The target, phosphoenolpyruvate carboxykinase (possibly just one domain of it): MAKKLWSVFTDDLDHCYFTGSPYVERHHIFEGRQGYGPKSENRGFIIPLRYDLHPNGSQFQATAENKQIDNKLKRMAQEYYEEHYGSREDFRQEFGKSYL

The starting binder, a nanobody: QVQLVESGGGVVQPGRSLRLSCAASGSISRINTMGWYRQAPGKQRELVASIFVRSGRTNYADSVKGRFTISRDNSKNTMYLQMNSLKPEDTAVYYCYAKLNYSLSTPDVEGTKYWGQGTQVTVSS

Computed backbone of the complex, before any changes:
């Protein structure tokens, strides 16, 4: 049985966080090697995004504005982390670097 | 602009209850989350409780779980913190806050949070 995804940013995982579109994927803000995907799931660093805004997604549209989305999401997650979970140094240890 | 006004603080004996209120006014349509922070003398401000305004999903600091309840009246744009079984370590200035949705068009995280002026809660025998 798949683990239910959740987000610290929204209870509505069925619509794009920025645009309201119902055509979304649930983006893991941190993923890749080092086990960051499961860490994003545990911390609620999940956000629903329209397919063309989803960083590293196959349908991502790399406009000048959209190229900033990945860094923006990481900065948002770190801000939340520092308010609720731990320090900037704790974040750097858990996720590899600081984005703030 | 969002204005937040807290009320309901005071001095109480351990074991008693208080109810804090936070009224929001101004440009409130973009508020995503409201909540309470507290700051004791000489300590850093810490999250107490938060609530998503649309869904009502809540989050609590471990130190207050089971004793404090956050709620919101959408029709009045007012948030409440019911504080039961108060302890001396709950003594602090309690700040209401509101957090707006982030926007793609602005990278500015400044101005996404608004704070009230704070209300003193003192728990002492």

The site combines target loops, including S7 to D12, D14, Y17 and F18, with helical residues such as I69, K72, M76, E79 and E83. It offers acidic patches, hydrophobic side chains and exposed backbone. Residues are numbered sequentially along each chain, without an antibody numbering scheme.

All structures and effects here come from computational prediction, and none has been measured. Each candidate makes one swap in the incumbent, the best design so far, and is compared with it.

## Candidate 1: Y102F

In the binder's CDR3, Y102 packs against target Y17 and M76, hydrogen-bonds to E79, and bonds to Y17 through its backbone. What happens when phenylalanine removes its hydroxyl?

Result: Predicted binding is reduced, and no reliable pose emerges. Losing the bond to E79 may contribute, but there is no dependable structure to check this against.

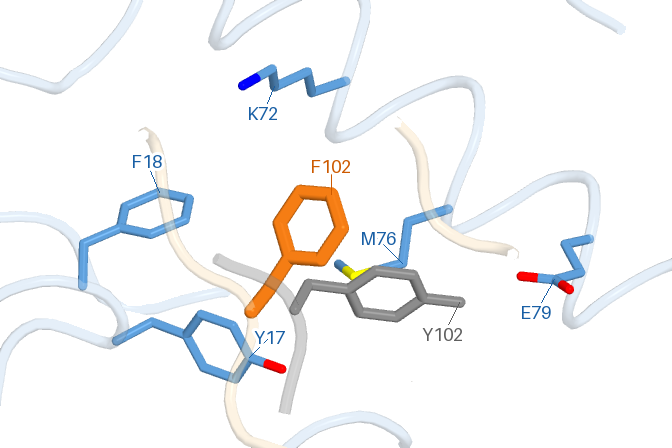
Y102F with target Y17, F18, K72, M76 and E79, showing the old side chain in gray, the new one in orange and target residues in blue. In every panel, a dashed line is a polar contact in that particular model; the text counts only contacts that most of the models share.

## Candidate 2: Y102V

How does the smaller, branched valine fare in place of the same tyrosine, with its contacts to target Y17, M76 and E79?

Result: Predicted binding is essentially unchanged, so Y102 stays. Valine keeps the backbone bond to Y17 and packs against K72 and M76. Elsewhere, binder Y37 meets target E83, binder N101 bonds to the Y17 backbone, and binder E110 meets E79. These gains may offset the lost ring and hydroxyl, neither of which appears indispensable.

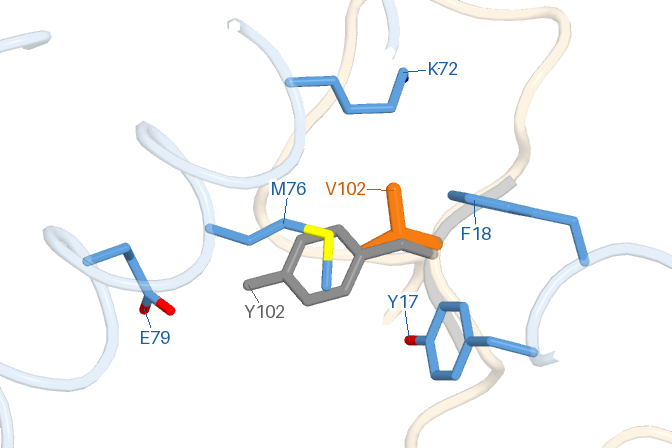
Y102V with target Y17, F18, K72, M76 and E79.

## Candidate 3: K99L

Binder K99, in CDR3, forms a salt bridge with target E79. What does an uncharged leucine do here?

Result: The swap is predicted to diminish binding, and the complex cannot be placed with confidence. A plausible reason is that leucine offers nothing to complement the acidic helix face.

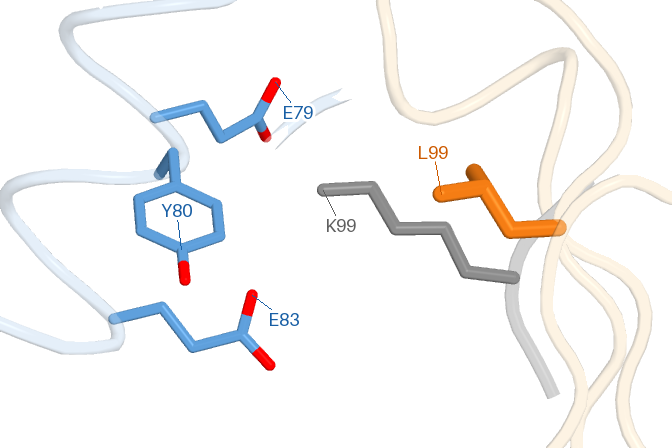
K99L near target E79, Y80 and E83.

## Candidate 4: N59H

In CDR2, binder N59 only grazes target Y80 and H84. Does a histidine ring make a difference?

Result: The predicted effect is neutral, and the swap is not kept. Histidine merely brushes H84, which suggests that this position lies at the margin of the interface.

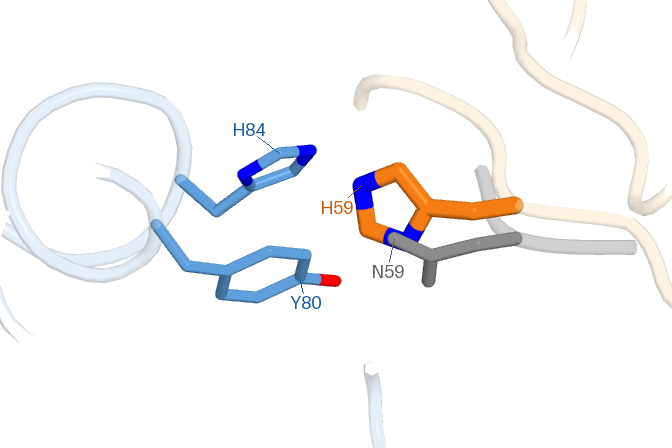
N59H near target Y80 and H84.

## Candidate 5: S103T

Binder S103, in CDR3, hydrogen-bonds to target K72 through its backbone. What follows from adding a methyl group to make threonine?

Result: Predicted binding stays about level, and serine remains. The K72 bond persists, as expected for a contact made by the main chain. Binder F52 loses its packing against target V8 at no evident cost.

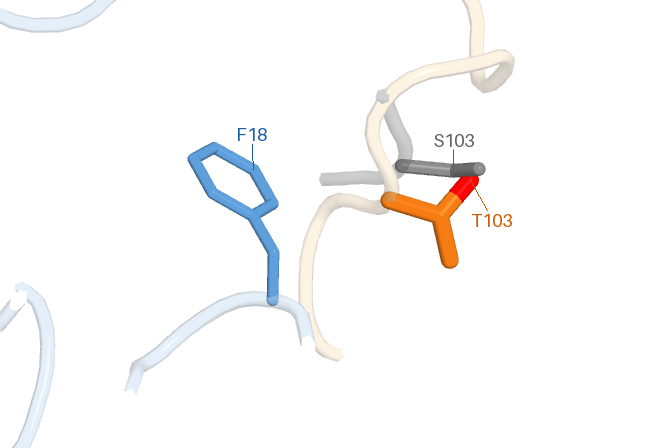
S103T beside target F18.

## Candidate 6: P107D

Binder P107, also in CDR3, makes only glancing contact with target K72. What does a negatively charged aspartate do next to this lysine?

Result: Predicted binding is about the same, so proline stays. Aspartate skims K72 and R75 without forming a salt bridge. Mere proximity to opposite charges seems to earn little.

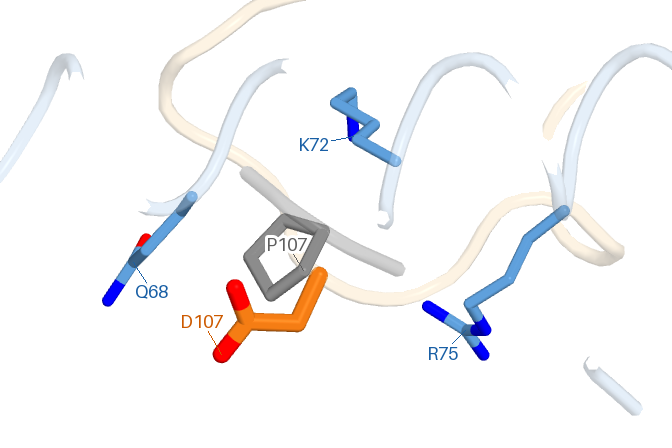
P107D near target Q68, K72 and R75.

## Candidate 7: N101F

In CDR3, binder N101 has only faint contact with target Y17. How does a large aromatic side chain change things?

Result: Predicted binding is improved, and N101F becomes part of the incumbent. Phenylalanine packs against Y17, probably burying ring surface that the small, polar asparagine left largely unused.

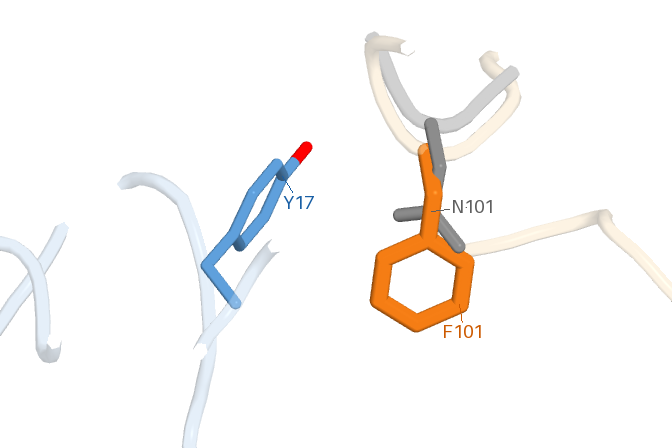
N101F beside target Y17.

## Candidate 8: Y102F

With F101 beside it, binder Y102 packs against target F9, Y17 and M76 and retains its bonds to Y17 and E79. How does phenylalanine fare in this setting?

Result: This candidate is predicted to bind more weakly. F102 keeps the backbone bond to Y17 and packs against Y17, F18, K72 and M76, but cannot hydrogen-bond to E79. Binder K99 also loses its bridge to E79, and the backbone bond to target K72 passes from binder S103 to L104. Since valine was tolerated earlier, the trouble may be how a ring settles without its polar anchor.

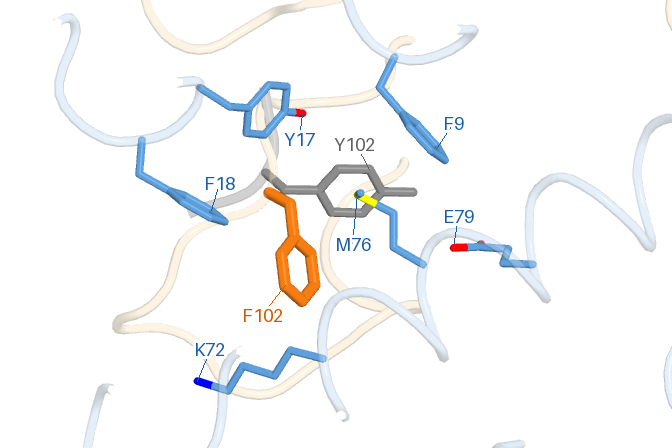
Y102F with target F9, Y17, F18, K72, M76 and E79.

## Candidate 9: N32L

Binder N32, in CDR1, hydrogen-bonds to the backbone of target F9. What is the effect of leucine, similar in size but nonpolar?

Result: Predicted binding is sharply reduced, with no trustworthy pose. Leucine's side chain cannot hydrogen-bond, so it may leave a backbone group on the target loop without a partner.

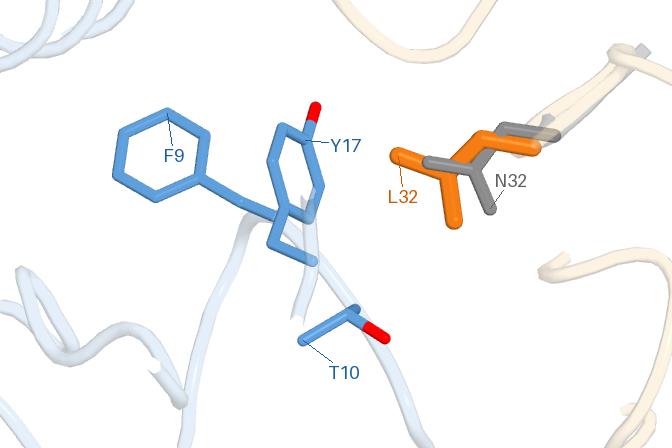
N32L near target F9, T10 and Y17.

## Candidate 10: L104N

Binder L104, in CDR3, rests against target F18 and I69. How does the reverse exchange, leucine to asparagine, play out here?

Result: The predicted effect is strongly negative, and the binder's placement becomes uncertain. An amide probably pays to shed its water against this hydrophobic patch and gets little in return.

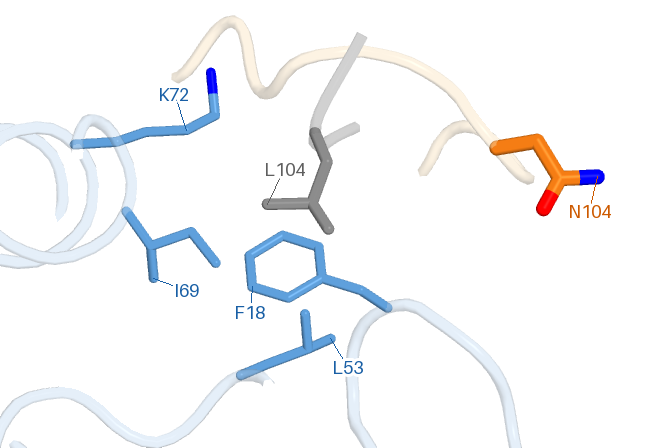
L104N, overlaid on the incumbent's pose, with target F18, L53, I69 and K72.

## Candidate 11: K99L

In the incumbent carrying F101, binder K99 still pairs with target E79. What does leucine do in this background?

Result: The swap is predicted to diminish binding greatly. L99 finds no consistent contact with the target. Binder Y102 loses its bond to E79 and gains packing against F18 and K72, while the backbone bond to K72 moves from binder S103 to L104. The lysine may therefore help arrange CDR3 as well as supply charge.

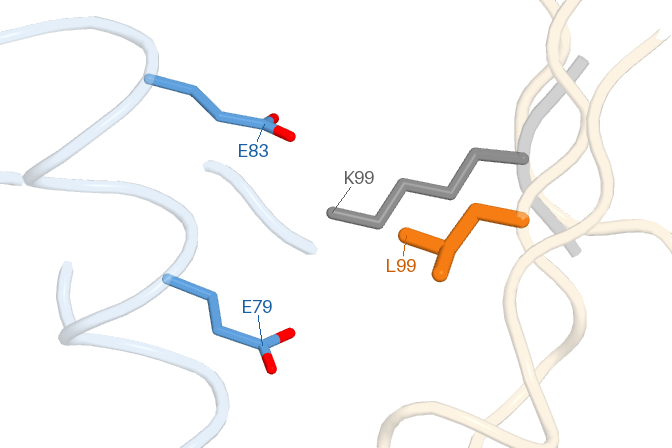
K99L near target E79 and E83.

## Candidate 12: N32M

What if binder N32, with its hydrogen bond to the target F9 backbone, gives way to a long, flexible methionine?

Result: The candidate is predicted to bind far more weakly and has no well-defined pose. Branched and unbranched hydrophobic replacements fare alike, pointing to the polar amide as the useful feature.

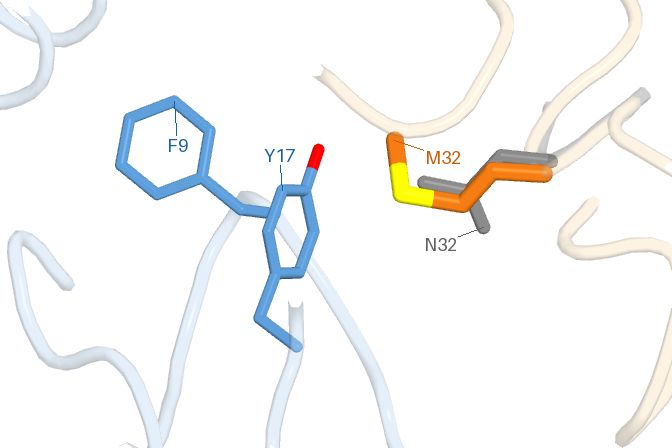
N32M near target F9 and Y17.

## Candidate 13: F52Y

Binder F52, in CDR2, lies against target F9, T10 and D11. What comes of adding a hydroxyl to its ring?

Result: The predicted effect is negative. Tyrosine hydrogen-bonds to the backbone of target V8 and packs against V8 and D11, but gives up F9 and T10. Binder R57 also loses its salt bridge to D11. The new bond apparently does not repay the disturbed packing.

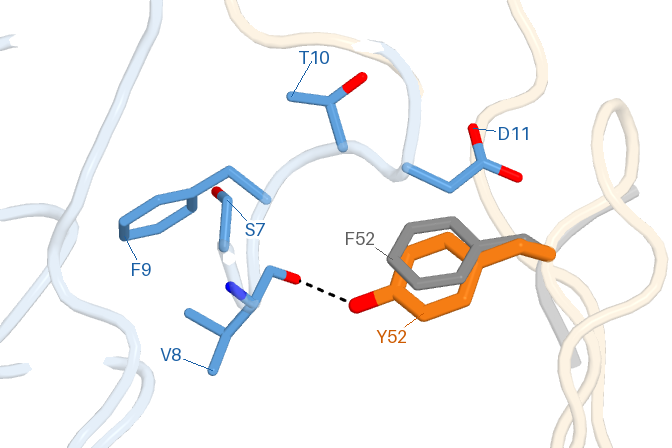
F52Y along target S7, V8, F9, T10 and D11.

## Candidate 14: L104F

Binder L104 sits on target F18 and I69. How does phenylalanine, also hydrophobic but bulkier, compare?

Result: Predicted binding is reduced. F104 retains F18 and I69, reaches E65 and forms a backbone bond to K72, while binder K99 loses its bridge to E79. The ring may shift CDR3 unfavorably, though the contacts alone do not settle the cause.

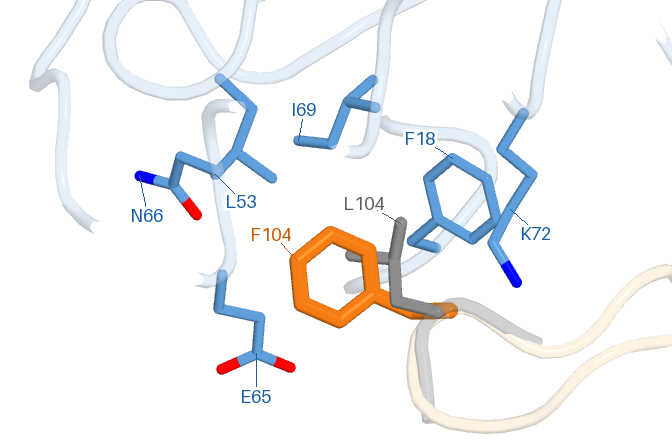
L104F with target F18, L53, E65, N66, I69 and K72.

## Candidate 15: F52S

What happens when a small, polar serine replaces binder F52 and its packing against target F9, T10 and D11?

Result: Predicted binding is greatly reduced, and no convincing pose is found. Serine probably leaves a gap where the ring covered the loop. Together with tyrosine's result, this suggests a preference for a large side chain without a polar tip.

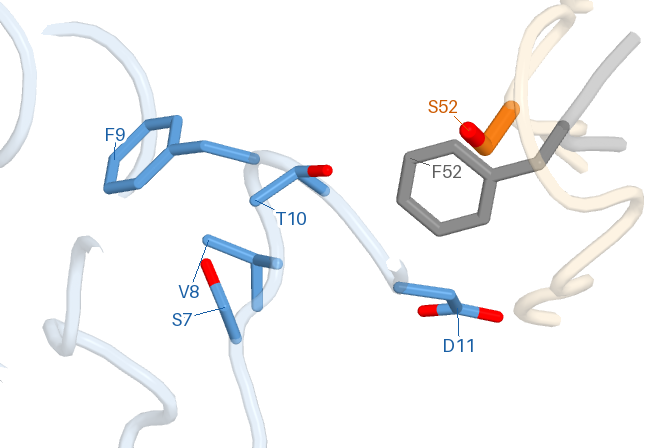
F52S along target S7, V8, F9, T10 and D11.

## Candidate 16: S55R

Binder S55, in CDR2, hydrogen-bonds to target D11 and packs against it. How does a long, positively charged arginine fare here?

Result: The swap is predicted to boost binding substantially, and it joins N101F in the incumbent. R55 forms salt bridges with target D12 and D14, packs against D11 and D12, and bonds to D11 through its backbone. Binder R54 gains packing and a salt bridge with D12, and binder G56 a backbone bond to D11. Arginine's reach and charge likely suit this acidic loop well enough to outweigh the loss of the bridges from binder R57 to D11 and binder K99 to E79.

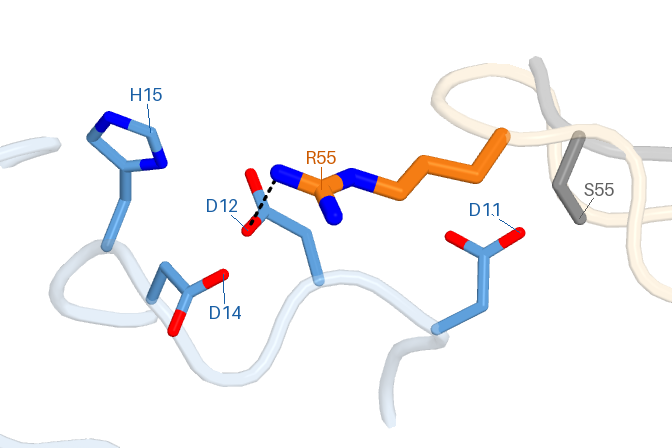
S55R with target D11, D12, D14 and H15.

## Candidate 17: R57W

In CDR2, binder R57 hydrogen-bonds to the backbone of target S7, packs against D11 and bonds to D11 through its own backbone. What does tryptophan do in its place?

Result: This candidate is predicted to bind more weakly. W57 preserves the D11 contacts but loses the bond to S7. That loss, perhaps along with less positive charge near the acidic loop, is the likely cost.

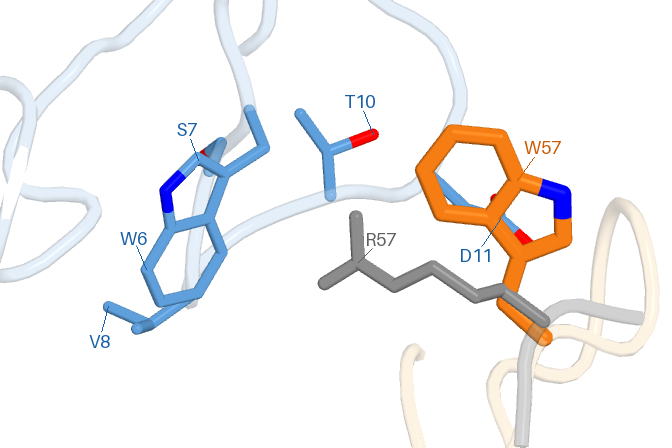
R57W with target W6, S7, V8, T10 and D11.

## Candidate 18: L104I

How does isoleucine, an isomer of leucine, perform in place of binder L104 against target F18 and I69?

Result: Predicted binding is effectively unchanged, and leucine is retained. Isoleucine keeps F18 and I69 and also touches L53 and E65. A medium-sized aliphatic side chain seems to be what counts, with the added contacts bringing no clear benefit.

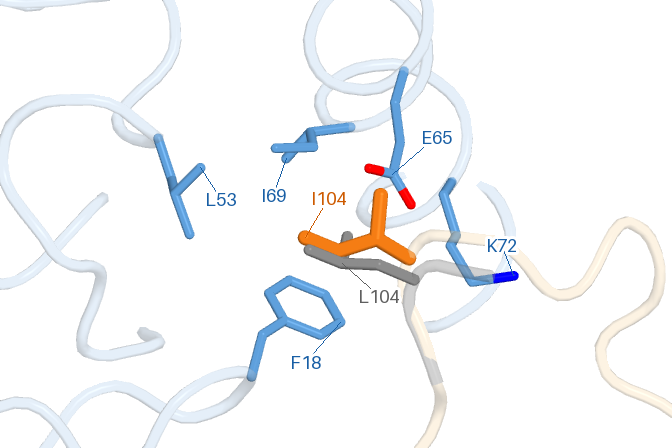
L104I with target F18, L53, E65, I69 and K72.

## The final design

The best design overall carries N101F and S55R: QVQLVESGGGVVQPGRSLRLSCAASGSISRINTMGWYRQAPGKQRELVASIFVRRGRTNYADSVKGRFTISRDNSKNTMYLQMNSLKPEDTAVYYCYAKLFYSLSTPDVEGTKYWGQGTQVTVSS

It is predicted to bind far more tightly than the starting nanobody, and its interface is modelled with confidence.

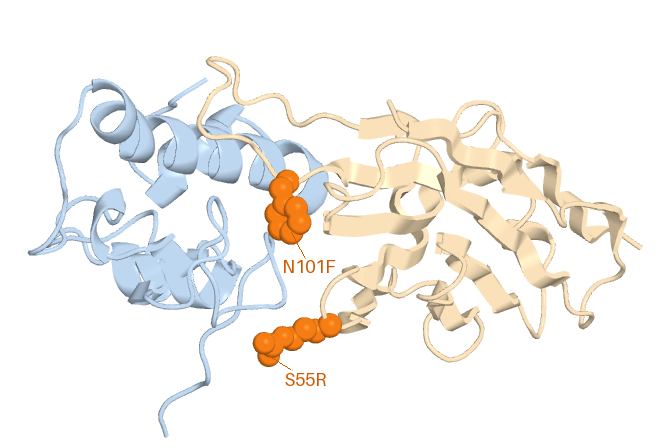
The whole final complex, with the target in pale blue, the binder in pale orange and the side chains that differ from the start as orange spheres.

## What this target wants

Along the target's acidic loop, the predictions favor long, positive side chains: binder R54 and R55 engage D12, R55 also reaches D14, and R57 lies against D11 while bonding to the S7 backbone. The same stretch of target favors phenylalanine at binder position 52 and a hydrogen-bonding asparagine at 32.

In CDR3, they favor an aromatic ring at 101 against target Y17, and leucine or isoleucine at 104 against F18 and I69. Tyrosine at 102 links Y17, M76 and E79, although valine was tolerated in the starting background. Binder S103, T106 and D108 hold target K72 through their backbones, while Y37 and K113 engage E83. Lysine is preferred over leucine at 99, even though its salt bridge is absent from the final model.

The predictions argue against hydrophobic replacements at 32, serine or tyrosine at 52, tryptophan at 57, phenylalanine at 102, and asparagine or phenylalanine at 104. The swaps at 59, 103 and 107 offer little either way. What they favor most is matching a side chain to nearby target chemistry, ring to ring or positive charge to acidic cluster, while preserving the existing packing and backbone bonds.